# Binding the loops of a pentapeptide repeat-containing protein

The loops of this pentapeptide repeat-containing protein from Hyphomicrobiales mix greasy side chains with charges and exposed backbone. An antibody Fv must cover the nonpolar patches without stranding polar groups that give up water on binding.

Target: MNHRIQSRTHPTVNLRGAFIRHTDLSNADLRQADLSRVDASGAAFRNSDFQDALLSGTILRGADLTGARNLTAAQLAAAIIDEHTRLPNYIDRQTLTGKTGDTVGAGA

Starting Fv: VH: QVQLVQSGAEVKKPGSSVKVSCKASGYTFSFYLINWVRQAPGQGLEWMGRILLINLNTDYNGKFKGRVTITADKSTSTAYMELSSLRSEDTAVYYCARLEFRYGKMEYWGQGTLVTVSS VL: DIVMTQTPLSLPVTPGEPASISCRSSKSLLSDIGVNLLYWYLQKPGQSPQLLIYQASNRASGVPDRFSGSGSGTDFTLKISRVEAEDVGVYYCAQGLELPYTFGGGTKVEIK

Modelled complex:
């Protein structure tokens, strides 16, 4: 796994500020990806690898993170989630200090 | 530089299937979606579905009730759209278009493939 | 599904004159990060659609500056400041907020 962590199927992903709403990115290699300020509302990331990914301001309302790998509570605390965001089993929603629900100013 | 080239026109009988290809070229590997959009003669544009080429996951317009199957071959950078149980109202020009994630835009379109369904 | 309604359906124009096309959506297209996910396409006779405007107001690469987009939420406008003969075709608005993606019914621009 360790030397395979440095091996990629594609270039490092930079999606800063992108719109990946409702996109199924399950099983994706997102190691070191810049997902800062991405609108990922309703997107699926099932079993995707988030090692060292940047999630500052990433909108994950309704997103499916079931089985996401190497995702930390600190990364999620930087993101925006709601009660519909599905989390991997190893992250307890109650330990997150980040935003929950839809209170991030922009409410549509 | 980026180019989407589609397979040629087809004439089909009702009840049969058609498979249209869309070959992408002139671009390096990246995250993007290939969308399929159709246009009946004299009518507007209708989104049929899309495929994400990195993982081959698809989304479909439910209007087609499972008659559409979108696939891709990553080794040839070619996406395919198959429409089954053809009806006369499926006569249309079928387009592929690449959606760019950064801005959510469909900037590159194939030339279109006319599919005519007649008895 | 988000319904996109364009007006007018047909727009005869005199070259050199301005033109304006309206697009309304049944739901706000303003995303959570403050960007409207509204797109304008031109389909010239016999051609594939070409992107003119993305995210309501940004011109796509190679699109002349006589084309401008404006609006927010549910109401959007495409303006052509001085129509040229090559601008004839059918203009479509489209939304990128929710699946299925949907298009307006089109506005046919013709030289009178």
């Amino acid at each position: 796994m360790n030397h395979r962590i440095q091996s990629r199927t594609h270039p490092t992903v930079n999606l800063r500020g992108a719109f990946i709403r409702h996109t199924d990115l399950s099983n994706a290699d997102l190691r070191q990806a810049d997902l800062s300020r991405v609108d990922a509302s309703g997107a699926a990331f099932r079993n995707s690898d988030f090692q060292d990914a940047l999630l500052s301001g990433t909108i994950l309302r309704g997103a499916d993170l079931t089985g996401a790998r190497n995702l930390t509570a600190a990364q999620l605390a930087a993101a925006i989630i709601d009660e519909h965001t599905r989390l991997p089993n190893y992250i307890d929603r109650q330990t997150l200090t980040g935003k929950t629900g839809d209170t991030v100013g922009a409410g549509a | 530089q980026v180019q989407l080239v589609q397979s040629g026109a087809e004439v089909k009988k009702p009840g049969s299937s058609v498979k249209v290809s869309c070959k992408a070229s002139g671009y390096t590997f990246s995250f993007y979606l290939i969308n399929w959009v159709r246009q009946a003669p004299g009518q507007g544009l209708e989104w049929m579905g899309r495929i994400l080429l990195i993982n081959l996951n698809t989304d479909y317009n439910g209007k087609f009730k499972g008659r559409v199957t979108i696939t891709a071959d990553k080794s040839t950078s070619t996406a395919y759209m198959e429409l089954s149980s053809l009806r006369s109202e499926d006569t249309a020009v079928y387009y592929c278009a690449r959606l760019e994630f950064r801005y959510g835009k469909m900037e590159y379109w194939g030339q279109g493939t006319l599919v005519t369904v007649s008895s | 599904d988000i319904v996109m309604t364009q007006t007018p359906l047909s727009l005869p124009v005199t070259p050199g004159e301005p033109a304006s096309i309206s697009c309304r959506s049944s739901k706000s297209l303003l995303s959570d990060i403050g960007v409207n996910l509204l797109y304008w396409y031109l389909q010239k006779p016999g051609q594939s659609p070409q992107l003119l405007i993305y995210q309501a107001s940004n011109r796509a690469s190679g699109v002349p500056d006589r084309f401008s987009g404006s609006g927010s939420g549910t109401d959007f406008t495409l303006k052509i400041s001085r129509v040229e003969a090559e601008d004839v075709g059918v203009y479509y608005c489209a939304q990128g907020l929710e699946l299925p993606y949907t298009f307006g019914g089109g506005t046919k621009v013709e030289i009178k």

All structures and binding changes here come from computation, and none has been checked by measurement. H: and L: mark the binder's heavy and light chains, each numbered sequentially; unprefixed residues are the target's. Each variant is compared with the parent sequence, the best design so far, and mutations carry forward only where stated.

## 1. H:N55K + L:L37I + L:L99V

H:N55 hydrogen-bonds to the D24 and S26 backbone, L:L37 packs against F19, and L:L99 against H22. Carrying these mutations, the binder is predicted to interact far more weakly than the parent sequence. No reliable pose emerges. Lysine may be too long for asparagine's bonds, but its share is not isolated.

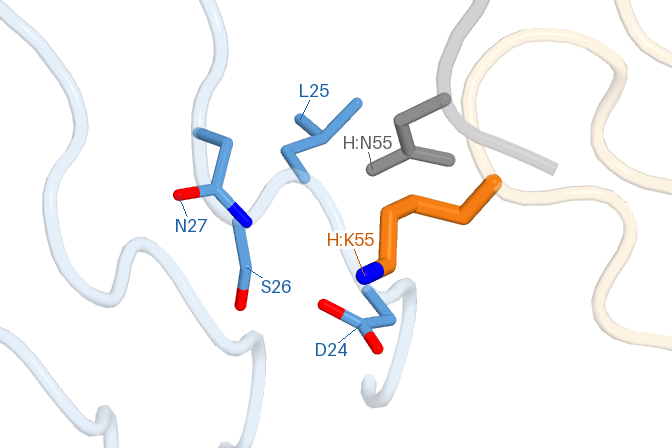
H:N55K near D24, L25, S26 and N27, with the old side chain gray, the new one orange and target residues blue. In every panel, a dashed line is a polar contact in that particular model; a bond that most other predictions lack is treated as absent in the text.

## 2. H:L52D

H:L52, in CDR-H2, rests against L25. This mutation greatly weakens predicted binding. The model finds no convincing pose, probably because a carboxylate suits neither greasy L25 nor acidic D24 next door.

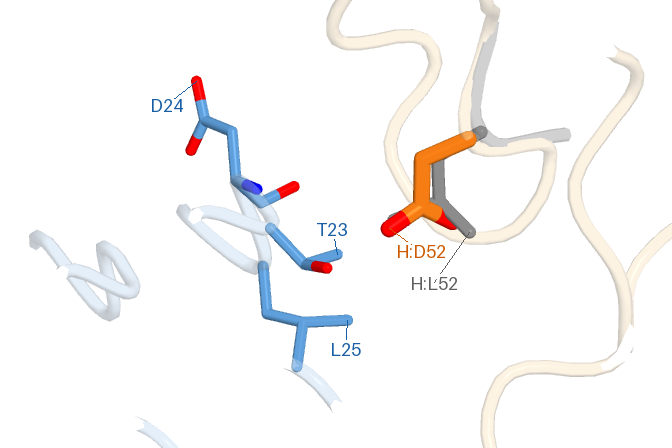
H:L52D laid onto the earlier design's pose, near T23, D24 and L25.

## 3. H:F29P + H:F101Y + L:E98R

H:F29 touches P11, and L:E98 grazes H22. H:F101, in CDR-H3, packs against L15, I20 and T23 and shares a backbone hydrogen bond with F19. These mutations render the modelled binder less sticky. Tyrosine keeps the packing but not the bond, proline makes no lasting contact, and L:R98 brings positive charge near R21. H:F31 gains L15 while L:L99 loses H22. Lost contacts and repulsion could both contribute.

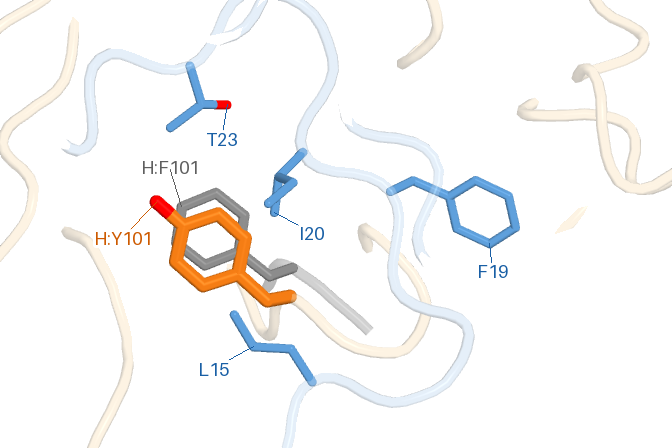
H:F101Y with L15, F19, I20 and T23.

## 4. H:F101M + H:R102M

Beside the H:F101 ring, H:R102 hydrogen-bonds to the R16 and G17 backbone. As a result of these mutations, predicted affinity decreases. H:M101 keeps L15, I20 and the F19 bond but misses T23, while H:M102 trades hydrogen bonds for packing on L15 and R16. L:S31 gains F19 and L:L99 loses H22. Methionine may fill the ring's space less well, though neither mutation is isolated.

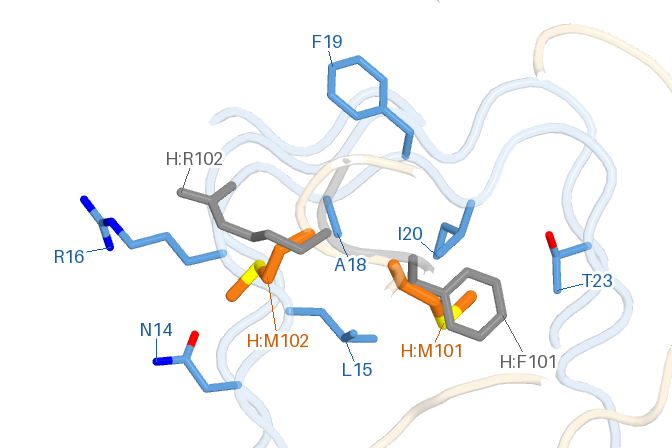
H:F101M + H:R102M among N14, L15, R16, A18, F19, I20 and T23.

## 5. H:L33F + H:R102Q

H:L33 has no consistent target contact, whereas H:R102 bonds to target backbone. Here is what the pair does: it keeps predicted affinity about unchanged. The pose shifts, with H:F33 grazing T23 and H:Q102 brushing N14 and R16. F19 loses its bond to H:F101 and its packing with L:I33 and L:V35. The contacts do not explain why these losses are tolerated.

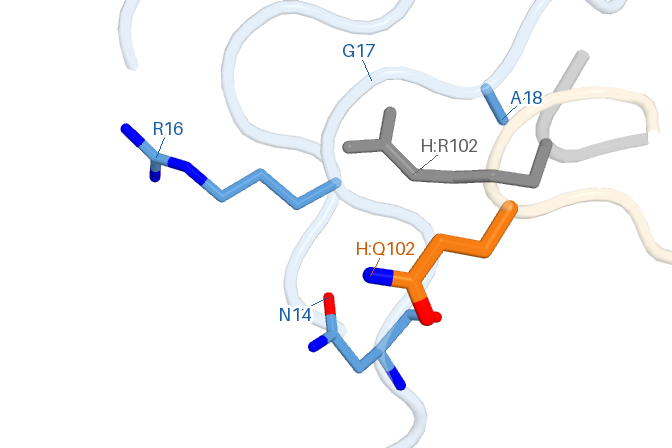
H:R102Q near N14, R16, G17 and A18.

## 6. H:F101N

The H:F101 ring covers L15, I20 and T23. Carrying asparagine instead, the binder forms a far weaker predicted interaction. No dependable pose remains, suggesting that a small polar amide cannot replace the ring on this largely hydrophobic patch.

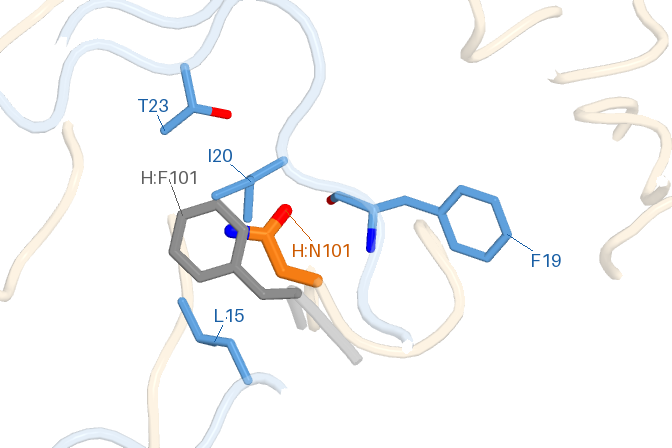
H:F101N with L15, F19, I20 and T23.

## 7. H:N57D + H:F101K + L:L97R

H:N57 hydrogen-bonds to D24's side chain and backbone, H:F101 covers the hydrophobic patch, and L:L97 packs on R21 and bonds to it through its own backbone. The combination sharply weakens predicted binding. The pose is unresolved, but each mutation looks costly: acid near acid, charge on grease, and arginine near arginine.

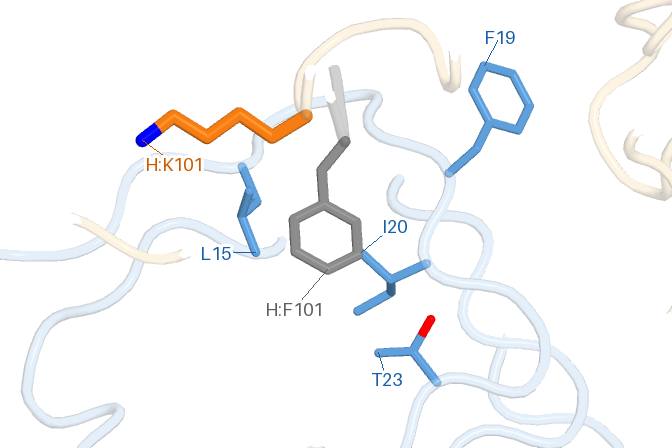
H:F101K laid onto the earlier design's pose, near L15, F19, I20 and T23.

## 8. H:L52Y + L:S31N + L:V35Y

H:L52 contacts L25, L:S31 skims F19 and D39, and L:V35 leans on F19. These mutations render the modelled binder much less sticky. It has no trustworthy pose; either tyrosine might crowd a space that suits a smaller aliphatic group.

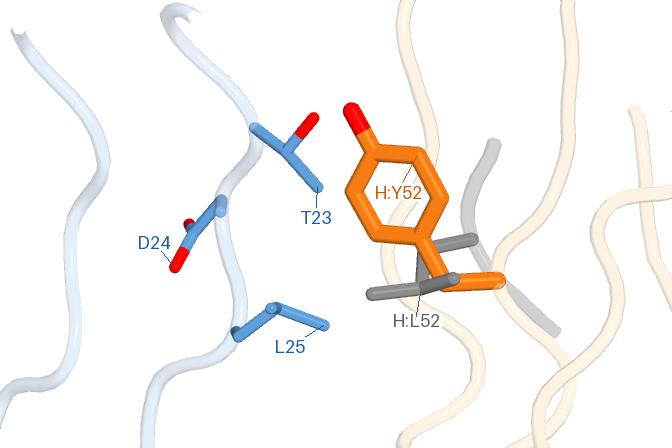
H:L52Y near T23, D24 and L25.

## 9. H:F29L + H:L52Y

H:F29 lies against P11, and H:L52 against L25. As a result of these mutations, predicted affinity falls steeply. Again no pose is reliable. H:L52Y, shared with variant 8, is the natural suspect, although it is not tested alone.

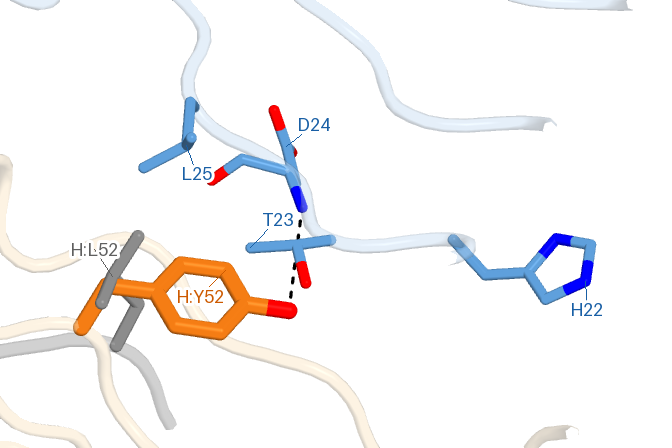
H:L52Y near H22, T23, D24 and L25.

## 10. L:E98F

L:E98, in CDR-L3, only grazes H22. Here is what phenylalanine does: it leaves predicted affinity about level. The ring finds no stable partner. H:I54 gains packing on A28, and H:R102 on N14 and R16, perhaps offsetting the loss of the H:F101 bond to F19 and the L:L97 contacts with R21.

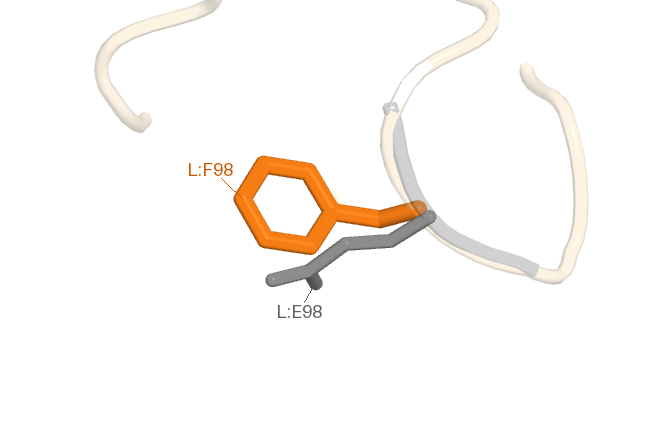
L:E98F with the old binder laid onto the new pose and no target residue close enough to draw.

## 11. H:I54L + L:L97M

H:I54 packs against H10, and L:L97 against R21. Carrying both mutations, the binder forms a stronger predicted interaction, and this variant becomes the parent sequence. H:L54 merely brushes L25, while L:M97 retains the packing and backbone bond with R21. These contacts offer no clear explanation for the gain.

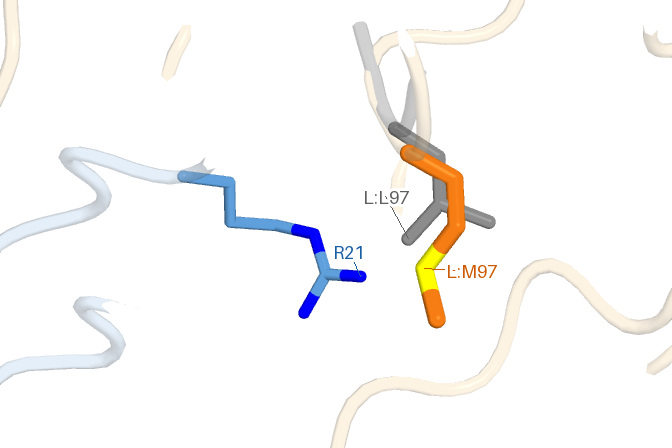
L:L97M beside R21.

## 12. H:N57A + H:R102G

H:N57 bonds to D24, while H:R102 now only skims G17, A18 and F19. The pair greatly weakens predicted binding. Alanine touches D24 without hydrogen bonds, and glycine skims the same residues as arginine. H:F101 gains L25 but loses its F19 bond, and H:R50 loses a bond to T23. The missing asparagine bonds are a plausible cause, as is added loop flexibility from glycine.

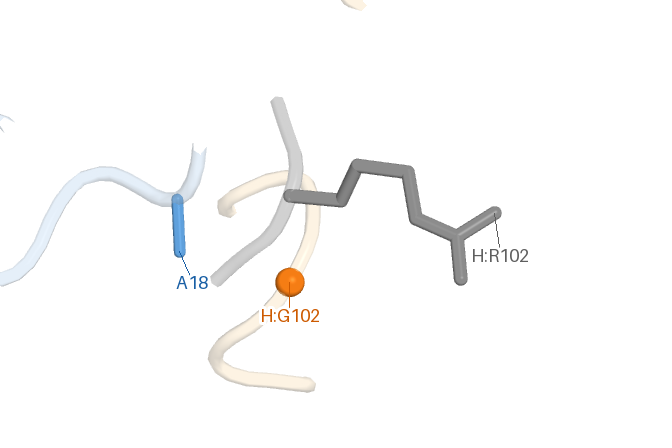
H:R102G near A18.

## 13. H:L33V + L:I33L + L:V35L

H:L33 grazes T23; in CDR-L1, L:I33 packs on F19, V38 and D39, and L:V35 on F19. These mutations render the modelled binder scarcely more or less sticky. H:V33 makes no lasting contact, both leucines preserve the packing, and L:L33 adds R37. Similar aliphatic groups apparently serve equally well around F19.

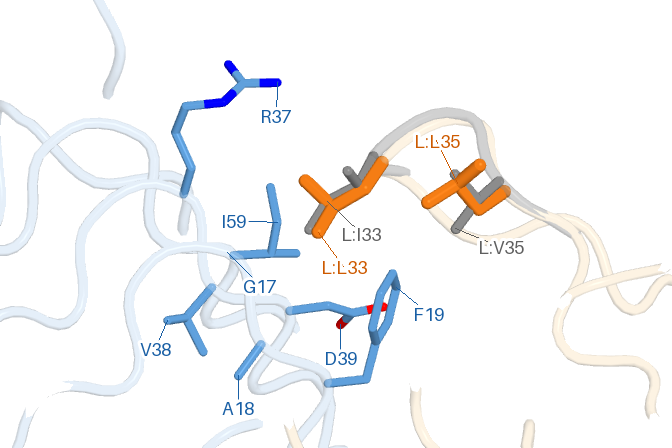
L:I33L + L:V35L among G17, A18, F19, R37, V38, D39 and I59.

## 14. H:L54V + H:N55K + H:Y103R

H:L54 brushes L25, H:N55 bonds to the D24 and S26 backbone, and H:Y103 grazes F19. As a result of these mutations, predicted affinity drops sharply. No credible pose forms. As in variant 1, losing H:N55 is a likely but unisolated cause.

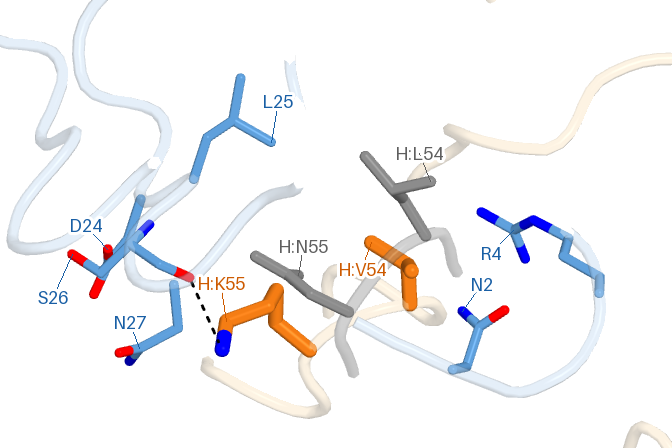
H:N55K + H:L54V near N2, R4, D24, L25, S26 and N27.

## 15. L:I33K

L:I33 lies against F19, V38 and D39. Here is what lysine does: it raises predicted affinity, making this variant the parent sequence. L:K33 packs on F19, D39 and I59 and hydrogen-bonds to the G17 and R37 backbone. Its hydrocarbon stem probably does the work of isoleucine or leucine, while its amine reaches carbonyls that neither can bond to.

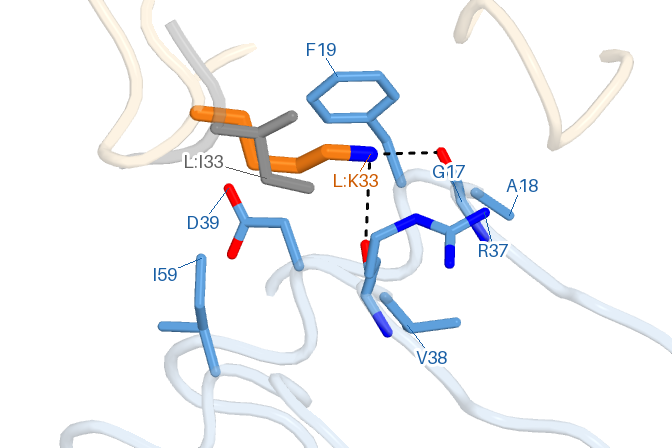
L:I33K among G17, A18, F19, R37, V38, D39 and I59.

## 16. L:L37Y + L:M97Q

L:L37 packs against F19, and L:M97 against R21. Carrying these mutations, the binder forms a much weaker predicted interaction. Tyrosine keeps F19, adds R21 and bonds to D39, and L:Q55 gains F19. Glutamine keeps only the backbone bond to R21. Also lost are the H:R50 bond to T23, the H:N57 bond to D24's backbone and L:D32 packing on I59. Local gains may come at the expense of the wider fit.

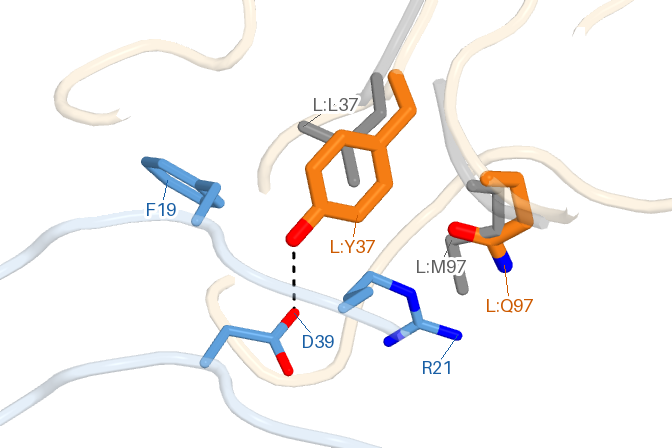
L:L37Y + L:M97Q with F19, R21 and D39.

## 17. H:F31V + L:E98D + L:Y101P

H:F31 packs on P11 and V13, L:E98 grazes H22, and L:Y101 has no consistent contact. The combination strengthens predicted binding and becomes the parent sequence. Valine packs on V13 and L15, aspartate forms a salt bridge with R21 and a hydrogen bond with H22, and proline has no steady partner. H:R50 loses its T23 bond. The shorter acid may place its charge better, though no mutation can be credited alone.

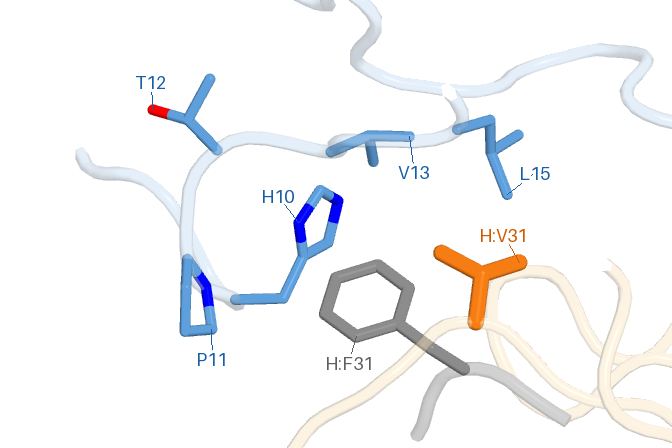
H:F31V near H10, P11, T12, V13 and L15.

## 18. H:F29L + H:N55Q + H:N57P

H:F29 packs on H10 and P11, and both asparagines bond to the D24 and S26 backbone. These mutations render the modelled binder far less sticky. No firm pose is found. Glutamine may overreach and proline cannot donate hydrogen bonds, though losing the H:F29 ring could also matter.

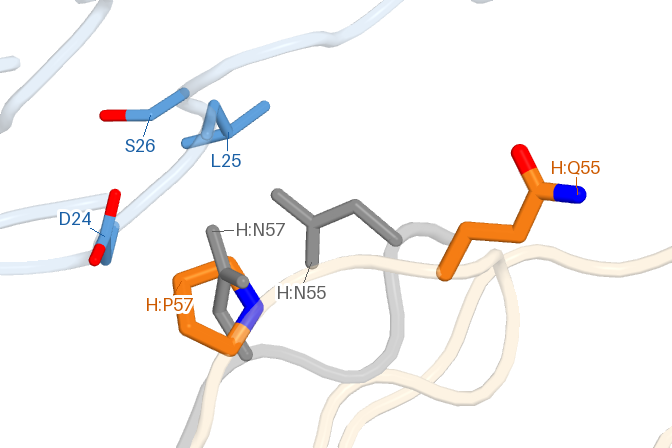
H:N57P + H:N55Q laid onto the earlier design's pose, near D24, L25 and S26.

## The best design

Variant 17 is best overall, carrying H:F31V + H:I54L + L:I33K + L:L97M + L:E98D + L:Y101P. Its modelled interface is confident, and its predicted binding is far stronger than the starting Fv's.

Final Fv: VH: QVQLVQSGAEVKKPGSSVKVSCKASGYTFSVYLINWVRQAPGQGLEWMGRILLLNLNTDYNGKFKGRVTITADKSTSTAYMELSSLRSEDTAVYYCARLEFRYGKMEYWGQGTLVTVSS VL: DIVMTQTPLSLPVTPGEPASISCRSSKSLLSDKGVNLLYWYLQKPGQSPQLLIYQASNRASGVPDRFSGSGSGTDFTLKISRVEAEDVGVYYCAQGMDLPPTFGGGTKVEIK

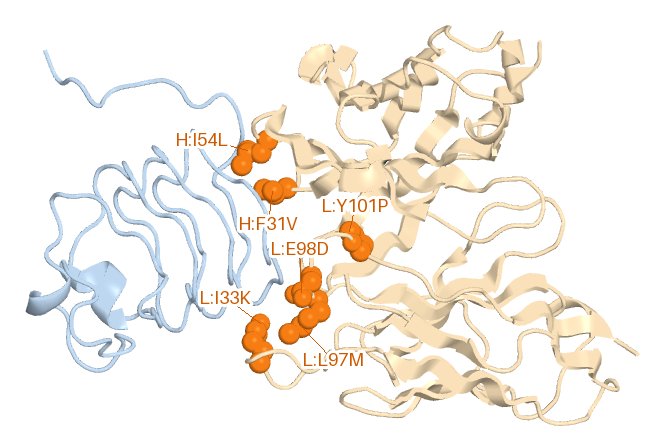
The final complex, with the target pale blue, the binder pale orange and side chains that differ from the start as orange spheres.

## What this target wants

The predictions favor a hydrophobic center: phenylalanine at H:101 over L15, I20 and T23, leucine at H:52 against L25, and aliphatic groups at L:35 and L:37 around F19. H:F29, H:V31 and H:L54 extend the packing across H10, P11 and V13.

At the polar margins, they favor asparagines at H:55 and H:57 for the D24 and S26 backbone, and lysine at L:33 for the G17 and R37 backbone, the only gain isolated to one mutation. Methionine at L:97 and aspartate at L:98 suit R21, on evidence from combined mutations, while L:D32 pairs with R61.

The predictions most directly disfavor a small polar residue at H:101 and an acid at H:52. Combined mutations also argue against tyrosine at H:52, replacing either asparagine, and positive charge facing R21.